Researcher: The target is a DUF1918 domain-containing protein from Actinomycetes, possibly just one domain of it: MRAAVGDLIVSRPAVVGGHVREGVVVELRHPDGQPPFVVEWSDTGERTLVFPGPDTKVERHAEGSGA

The starting antibody Fv is: VH: QVQLQESGPGLVKPSETLSLTCSVSGASISIYSFIWIRQPAGKGLEWIGRFHGGRVIFYNPSLRSRVTMSVDTSKNQFSLKLTSVTAADTAVYYCARLRYTPEAVGVVDYWGQGTLVTVSS VL: DIQMTQSPATLSASVGDRVSITCRASQSISDYLAWYQQKPGKAPKLLIYKASTLQSGVPSRFSGSGSGSEFTLTISSLQPDDFAIYYCQQSDGTSLTFGQGTKVEIK

Modelled complex:
Amino acid sequence: MRAAVGDLIVSRPAVVGGHVREGVVVELRHPDGQPPFVVEWSDTGERTLVFPGPDTKVERHAEGSGA
Amino acid sequence: QVQLQESGPGLVKPSETLSLTCSVSGASISIYSFIWIRQPAGKGLEWIGRFHGGRVIFYNPSLRSRVTMSVDTSKNQFSLKLTSVTAADTAVYYCARLRYTPEAVGVVDYWGQGTLVTVSS
Amino acid sequence: DIQMTQSPATLSASVGDRVSITCRASQSISDYLAWYQQKPGKAPKLLIYKASTLQSGVPSRFSGSGSGSEFTLTISSLQPDDFAIYYCQQSDGTSLTFGQGTKVEIK
């Protein structure tokens, strides 16, 4: 899984009844976009380091592709 | 080139809802990031709400209870509603584009011309 | 929220002067700092981003420095077109907060 700054992150919670989280990638730890990456989450406003699991998806955007 | 234009009523009565629309040309709102910012007369700038890729929305916590943004990708427009307005909400309202790239995160690079909204009886 | 405090609030200067404006963040924001110029009746204009990178089309007399919590915008030789209000802005958190502004006016 690879990401770029500006990409959208969707993470499904591991627990039943948890909420889907959405965020934006604000920083990469690796220039090639391999995990981990820093995500700013819309529900909490926090920036966290994310090691994506199987329930995490990246939606790529032109902004995040270095255009 | 990217252009943004604010539109909506310039006068809103106290306790009513302020409603504005931003029309965007030269960039798809389903791809890029955008923001509403306001500036009371003779004062600084305050962000209101922003969205990324036409879907992920963030709101200023100080306004969260009164603010709603919506995105219409088919018209390449996005909108702001601010409820229960008072004189303190009188300001120039800007829509603008946010840059989210490795070189610049959260940087406002294209601004609309701004529209004055006055809250008065 | 991260608070941004600019100093001075007003700066009176003559054409040709070297002027500097300071922006302090309430916590470290790394280099997530931008500077804007605003003239009366106009929208702000981006000058500098990532603390020190000059936006395309901005004259080279403008420069930015600093990291962490203290930042400086410098105009090496003030020109008539530079009399305006300047704002810093941080983007290290969800809230994109601006400084209160510094007015540079002619003496």

Where do they meet?

Modeller: On target strands carrying hydrophobic L8, V24 and V26 among charged E22, E40, R47 and E59, and on loops including H61 to E63. Numbering is sequential along each chain, and binder residues are marked VH or VL. All structures and binding effects here are model predictions, so experiments might show otherwise.

Researcher: With the starting design as the template, does VH R55K plus VL S91D improve recognition of the target?

Modeller: No, predicted recognition worsens sharply. In the template, VH R55 lies against target L8 and forms salt bridges with E22 and E59, while the VL S91 backbone hydrogen-bonds to target R47. Lysine may span those acids less well than arginine's broad guanidinium, but the variant has no reliable pose to check.

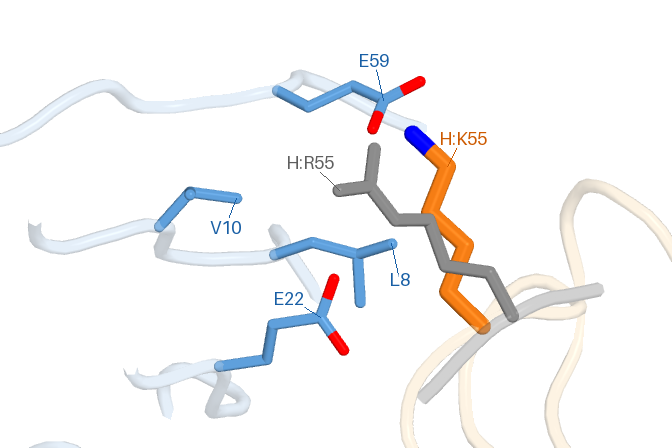
VH R55K overlaid on the template's pose near target L8, E22 and E59, with the old side chain gray, the new orange and target residues blue. Only one of the repeated predictions is pictured each time, with dashes for its possible hydrogen bonds; the text goes by what most predictions agree on, which may be fewer bonds.

Researcher: Does VH R55K with VH Y100R render the binder less effective?

Modeller: Yes, far less effective in the prediction, and the pose is uncertain. VH Y100 normally covers target V24 and V26, a greasy surface ill suited to a charge. Both candidates share VH R55K, which makes it suspect, though it is never tested alone.

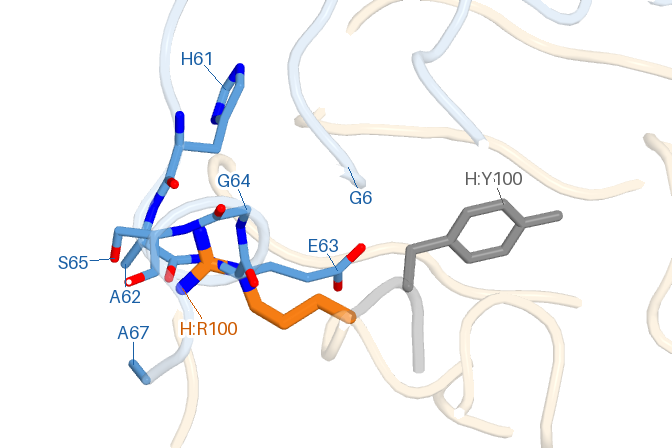
VH Y100R overlaid on the template's pose, with target G6 and H61 to S65.

Researcher: Comment on whether VH I31L with VH F58Y favours binding.

Modeller: Predicted binding is about the same, so the template stays. VH L31 turns a glancing contact into packing on target A62 and backbone hydrogen bonds with H61 and A62. The tyrosine hydrogen-bonds to the backbone of target V24 and E40, but loses phenylalanine's packing on V24. Gains and losses may cancel.

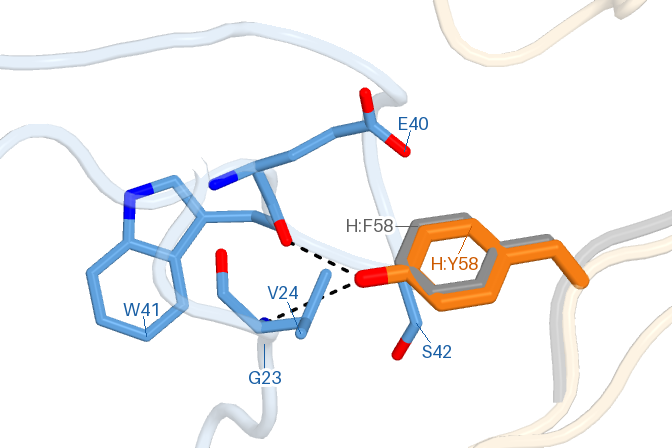
VH F58Y with target V24, E40, W41 and S42.

Researcher: Do VH P102A and VL D92F confer better recognition?

Modeller: Yes, predicted recognition improves, and this becomes the template. VH A102 only grazes target V5, where proline packs. VL F92 gives up aspartate's salt bridge with target R47 but keeps the backbone hydrogen bond, so that bridge appears dispensable. VH R55 gains packing on target E22, but the contacts don't really explain the improvement.

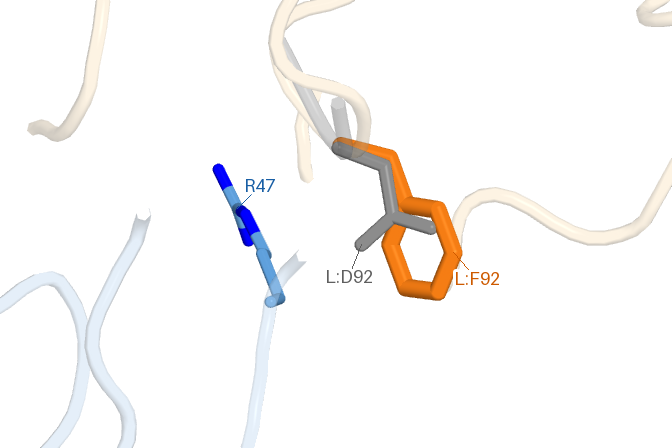
VL D92F beside target R47.

Researcher: Is the binder less effective with VH R50L and VL S91R?

Modeller: Yes, it is predicted to be much less effective, with no dependable pose. Leucine cannot replace the VH R50 salt bridge with target E40, and arginine at VL 91 would bring positive charge near target R47. Either could be responsible.

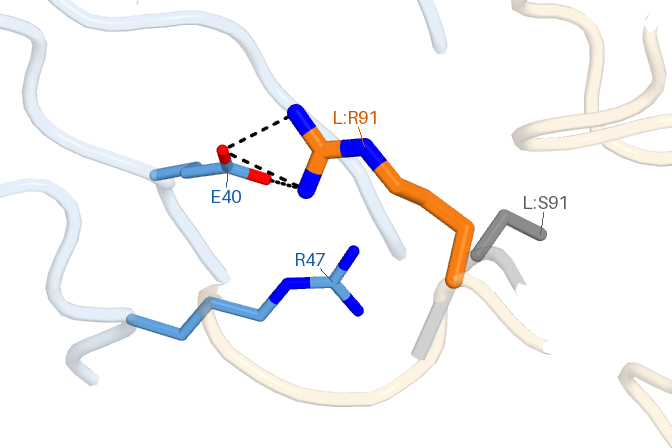
VL S91R with target E40 and R47.

Researcher: Do VH I31H and VH R50N favour or disfavour binding?

Modeller: They disfavour it in the model. VH H31 keeps the packing on target A62 and adds a backbone hydrogen bond to H61. The short, neutral VH N50 loses the bridge to target E40 and finds no stable partner, which looks the likelier cost.

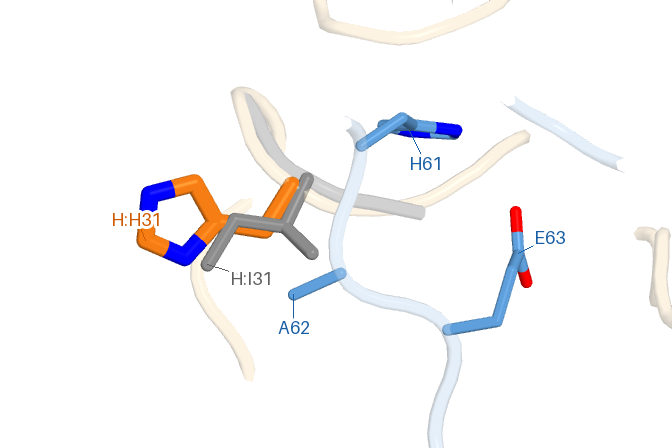
VH I31H with target H61, A62 and E63.

Researcher: Does recognition improve with VH F58H and VL T94F?

Modeller: No, computed recognition falls steeply, and no pose is trustworthy. VH F58 rests on target V24, E40, W41 and S42, where histidine offers a smaller, more polar ring. VL T94 sits against target E40 and G45 and hydrogen-bonds to the G45 backbone. Phenylalanine lacks that hydroxyl and may crowd the spot.

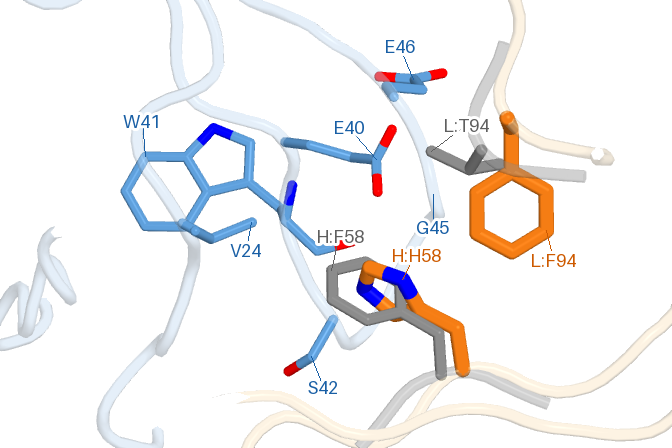
VH F58H and VL T94F with target V24, E40, W41, S42 and G45.

Researcher: Do VH Y32M and VH V56R make the binder less effective?

Modeller: Yes, far less, as modelled. In the template, VH Y32 leans on target E63, and VH V56 nestles against target L8, E22 and G23. Arginine may be too long and polar for that niche despite the nearby acid, but the pose is too uncertain to tell.

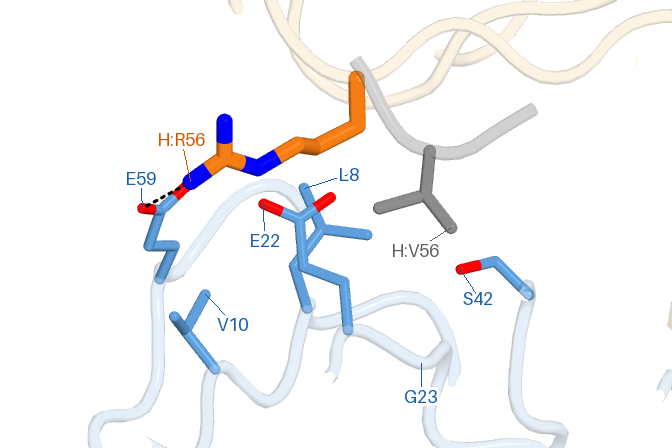
VH V56R with target L8, E22, G23 and E59.

Researcher: Comment on VH A102W together with VL T94N.

Modeller: The pair is predicted to disfavour binding. For all its bulk, VH W102 only brushes target V5 and L28. VL N94 still packs on target E40 and G45 and bonds to E40 through its backbone, but the hydrogen bond to G45 disappears, suggesting a hydroxyl fits better.

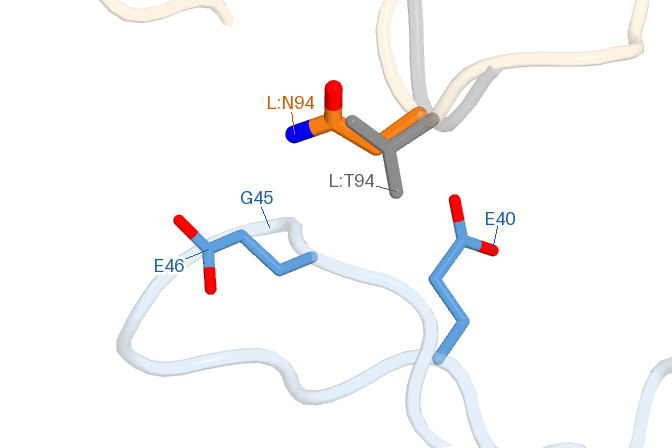
VL T94N with target E40, G45 and E46.

Researcher: Do VH I31L and VH Y100W improve recognition?

Modeller: No, predicted recognition is essentially unaffected, and the template stays. VH L31 touches target A62 just as isoleucine does. Tryptophan still covers target V24 and V26, reaches G6 and hydrogen-bonds to the V25 backbone. However, the backbone bond from VH 100 to target E63 goes, as does VH Y32's packing there. A larger aromatic seems tolerated.

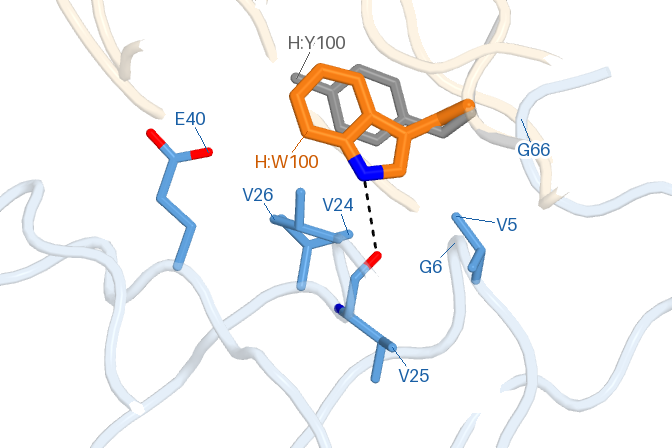
VH Y100W with target G6, V24, V25 and V26.

Researcher: Do VH V56L and VH V105L render the binder less effective?

Modeller: No, it is predicted to be more effective, and both changes enter the template. VH L56 keeps valine's contacts with target L8, E22 and G23 and extends to S42, while VH L105 stays on target V26. Elsewhere, VH R99 gains a salt bridge with target E63, VH Y100 a hydrogen bond to E40, and VH A102 packing on V5. The longer side chains may seat the loops better, though their shares can't be separated.

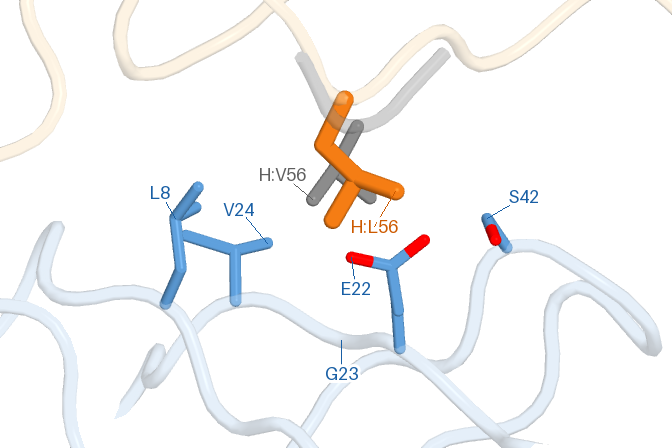
VH V56L with target L8, E22, G23 and S42.

Researcher: Is binding favoured or disfavoured by VH G53T with VH L56R?

Modeller: Strongly disfavoured, the model predicts, with no credible pose. VH G53 skims target L8 and H61, and threonine might strain a loop shaped around glycine. Arginine again replaces a hydrophobic residue at VH 56, and the repeated outcome suggests a poor fit.

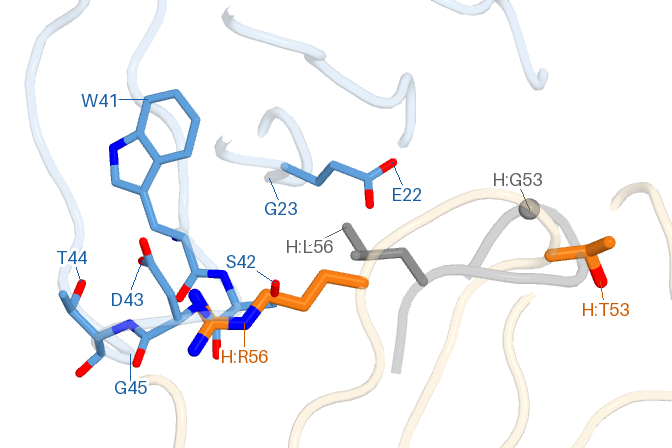
VH L56R and G53T overlaid on the template's pose, with target E22, G23, W41 and S42.

Researcher: Do VH L56G and VH A102R give better recognition?

Modeller: No, modelled recognition is far worse. Glycine forfeits all of leucine's packing, leaving a backbone hydrogen bond to target E22, while VH R102 still touches target V5. Contacts also vanish between VH S30 and target H61, VH L105 and target V26, and VL S91 and target R47. Emptying the niche may unsettle the wider interface.

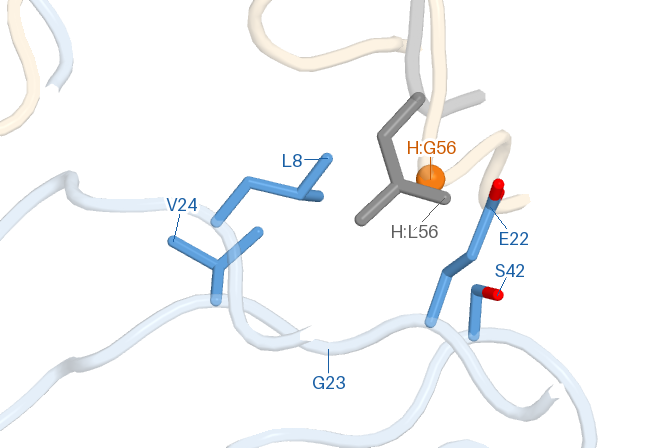
VH L56G with target L8, E22, G23 and S42.

Researcher: Is the binder less effective with VH Y32R and VH L56I?

Modeller: Yes, less effective by prediction. VH R32 trades packing on target E63 for a hydrogen bond to the A67 backbone. Isoleucine, branched near the backbone like valine, no longer reaches target S42. The VH R99 bridge to target E63 and VH R55's packing on L8 also go, so either change could matter.

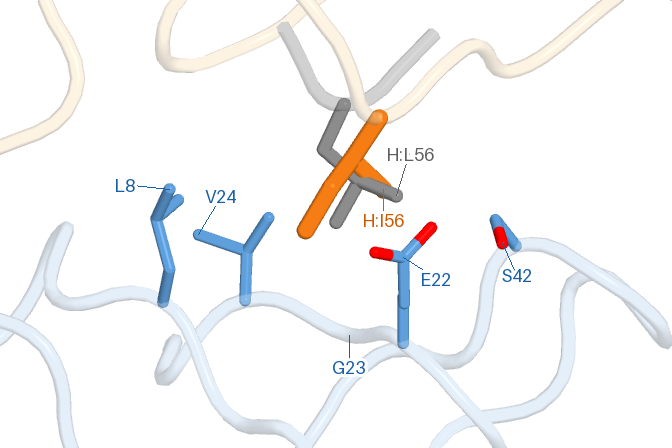
VH L56I with target L8, E22, G23 and S42.

Researcher: Comment on whether VL G93K with VL T94S favours binding.

Modeller: It favours binding in the prediction, and both changes are kept. VL K93, like glycine, hardly meets target E40 or R47. Serine retains threonine's packing on target E40 and G45 and the bond to the G45 backbone, but loses a hydrogen bond to E40. These contacts leave the gain unexplained.

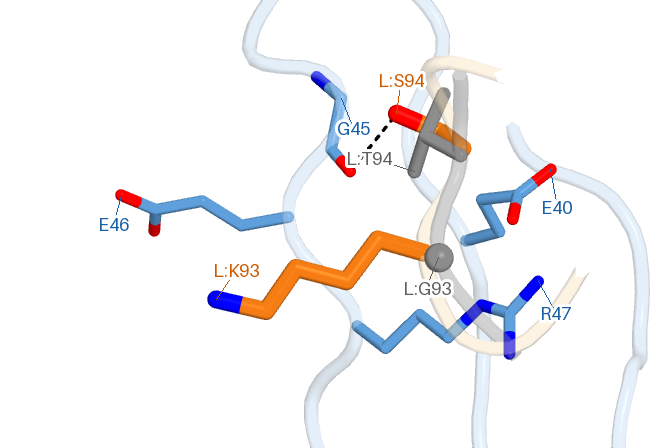
VL T94S and G93K with target E40, G45 and R47.

Researcher: Which design is best overall?

Modeller: That last candidate, combining VH V56L, P102A and V105L with VL D92F, G93K and T94S. It is predicted to bind far better than the start, with a confidently modelled interface: VH: QVQLQESGPGLVKPSETLSLTCSVSGASISIYSFIWIRQPAGKGLEWIGRFHGGRLIFYNPSLRSRVTMSVDTSKNQFSLKLTSVTAADTAVYYCARLRYTAEALGVVDYWGQGTLVTVSS VL: DIQMTQSPATLSASVGDRVSITCRASQSISDYLAWYQQKPGKAPKLLIYKASTLQSGVPSRFSGSGSGSEFTLTISSLQPDDFAIYYCQQSFKSSLTFGQGTKVEIK

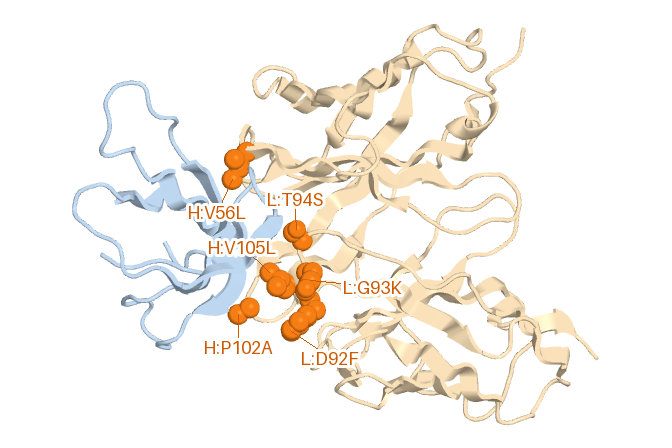
The final complex, with the target pale blue, the binder pale orange and side chains that differ from the start as orange spheres.

Researcher: What does this target want from a binder?

Modeller: The predictions favour hydrophobic cover for its strands: leucine at VH 56 against target L8 and G23, phenylalanine or tyrosine at VH 58 by W41, a large aromatic at VH 100 over V24 and V26, and leucine at VH 105 on V26. They favour arginines facing its acids, with VH 50 at target E40, VH 55 at E22 and E59, and VH 99 at E63, where VH Y32 also packs. A small hydroxyl side chain at VL 94 suits target G45, and backbone bonds from VL 91 and 92 appear enough for target R47.

Since every change comes paired, the warnings are inferences. The predictions argue against replacing VH R50 or R55, placing arginine or glycine at VH 56, adding charge at VH 100 or VL 91, and enlarging VL 94.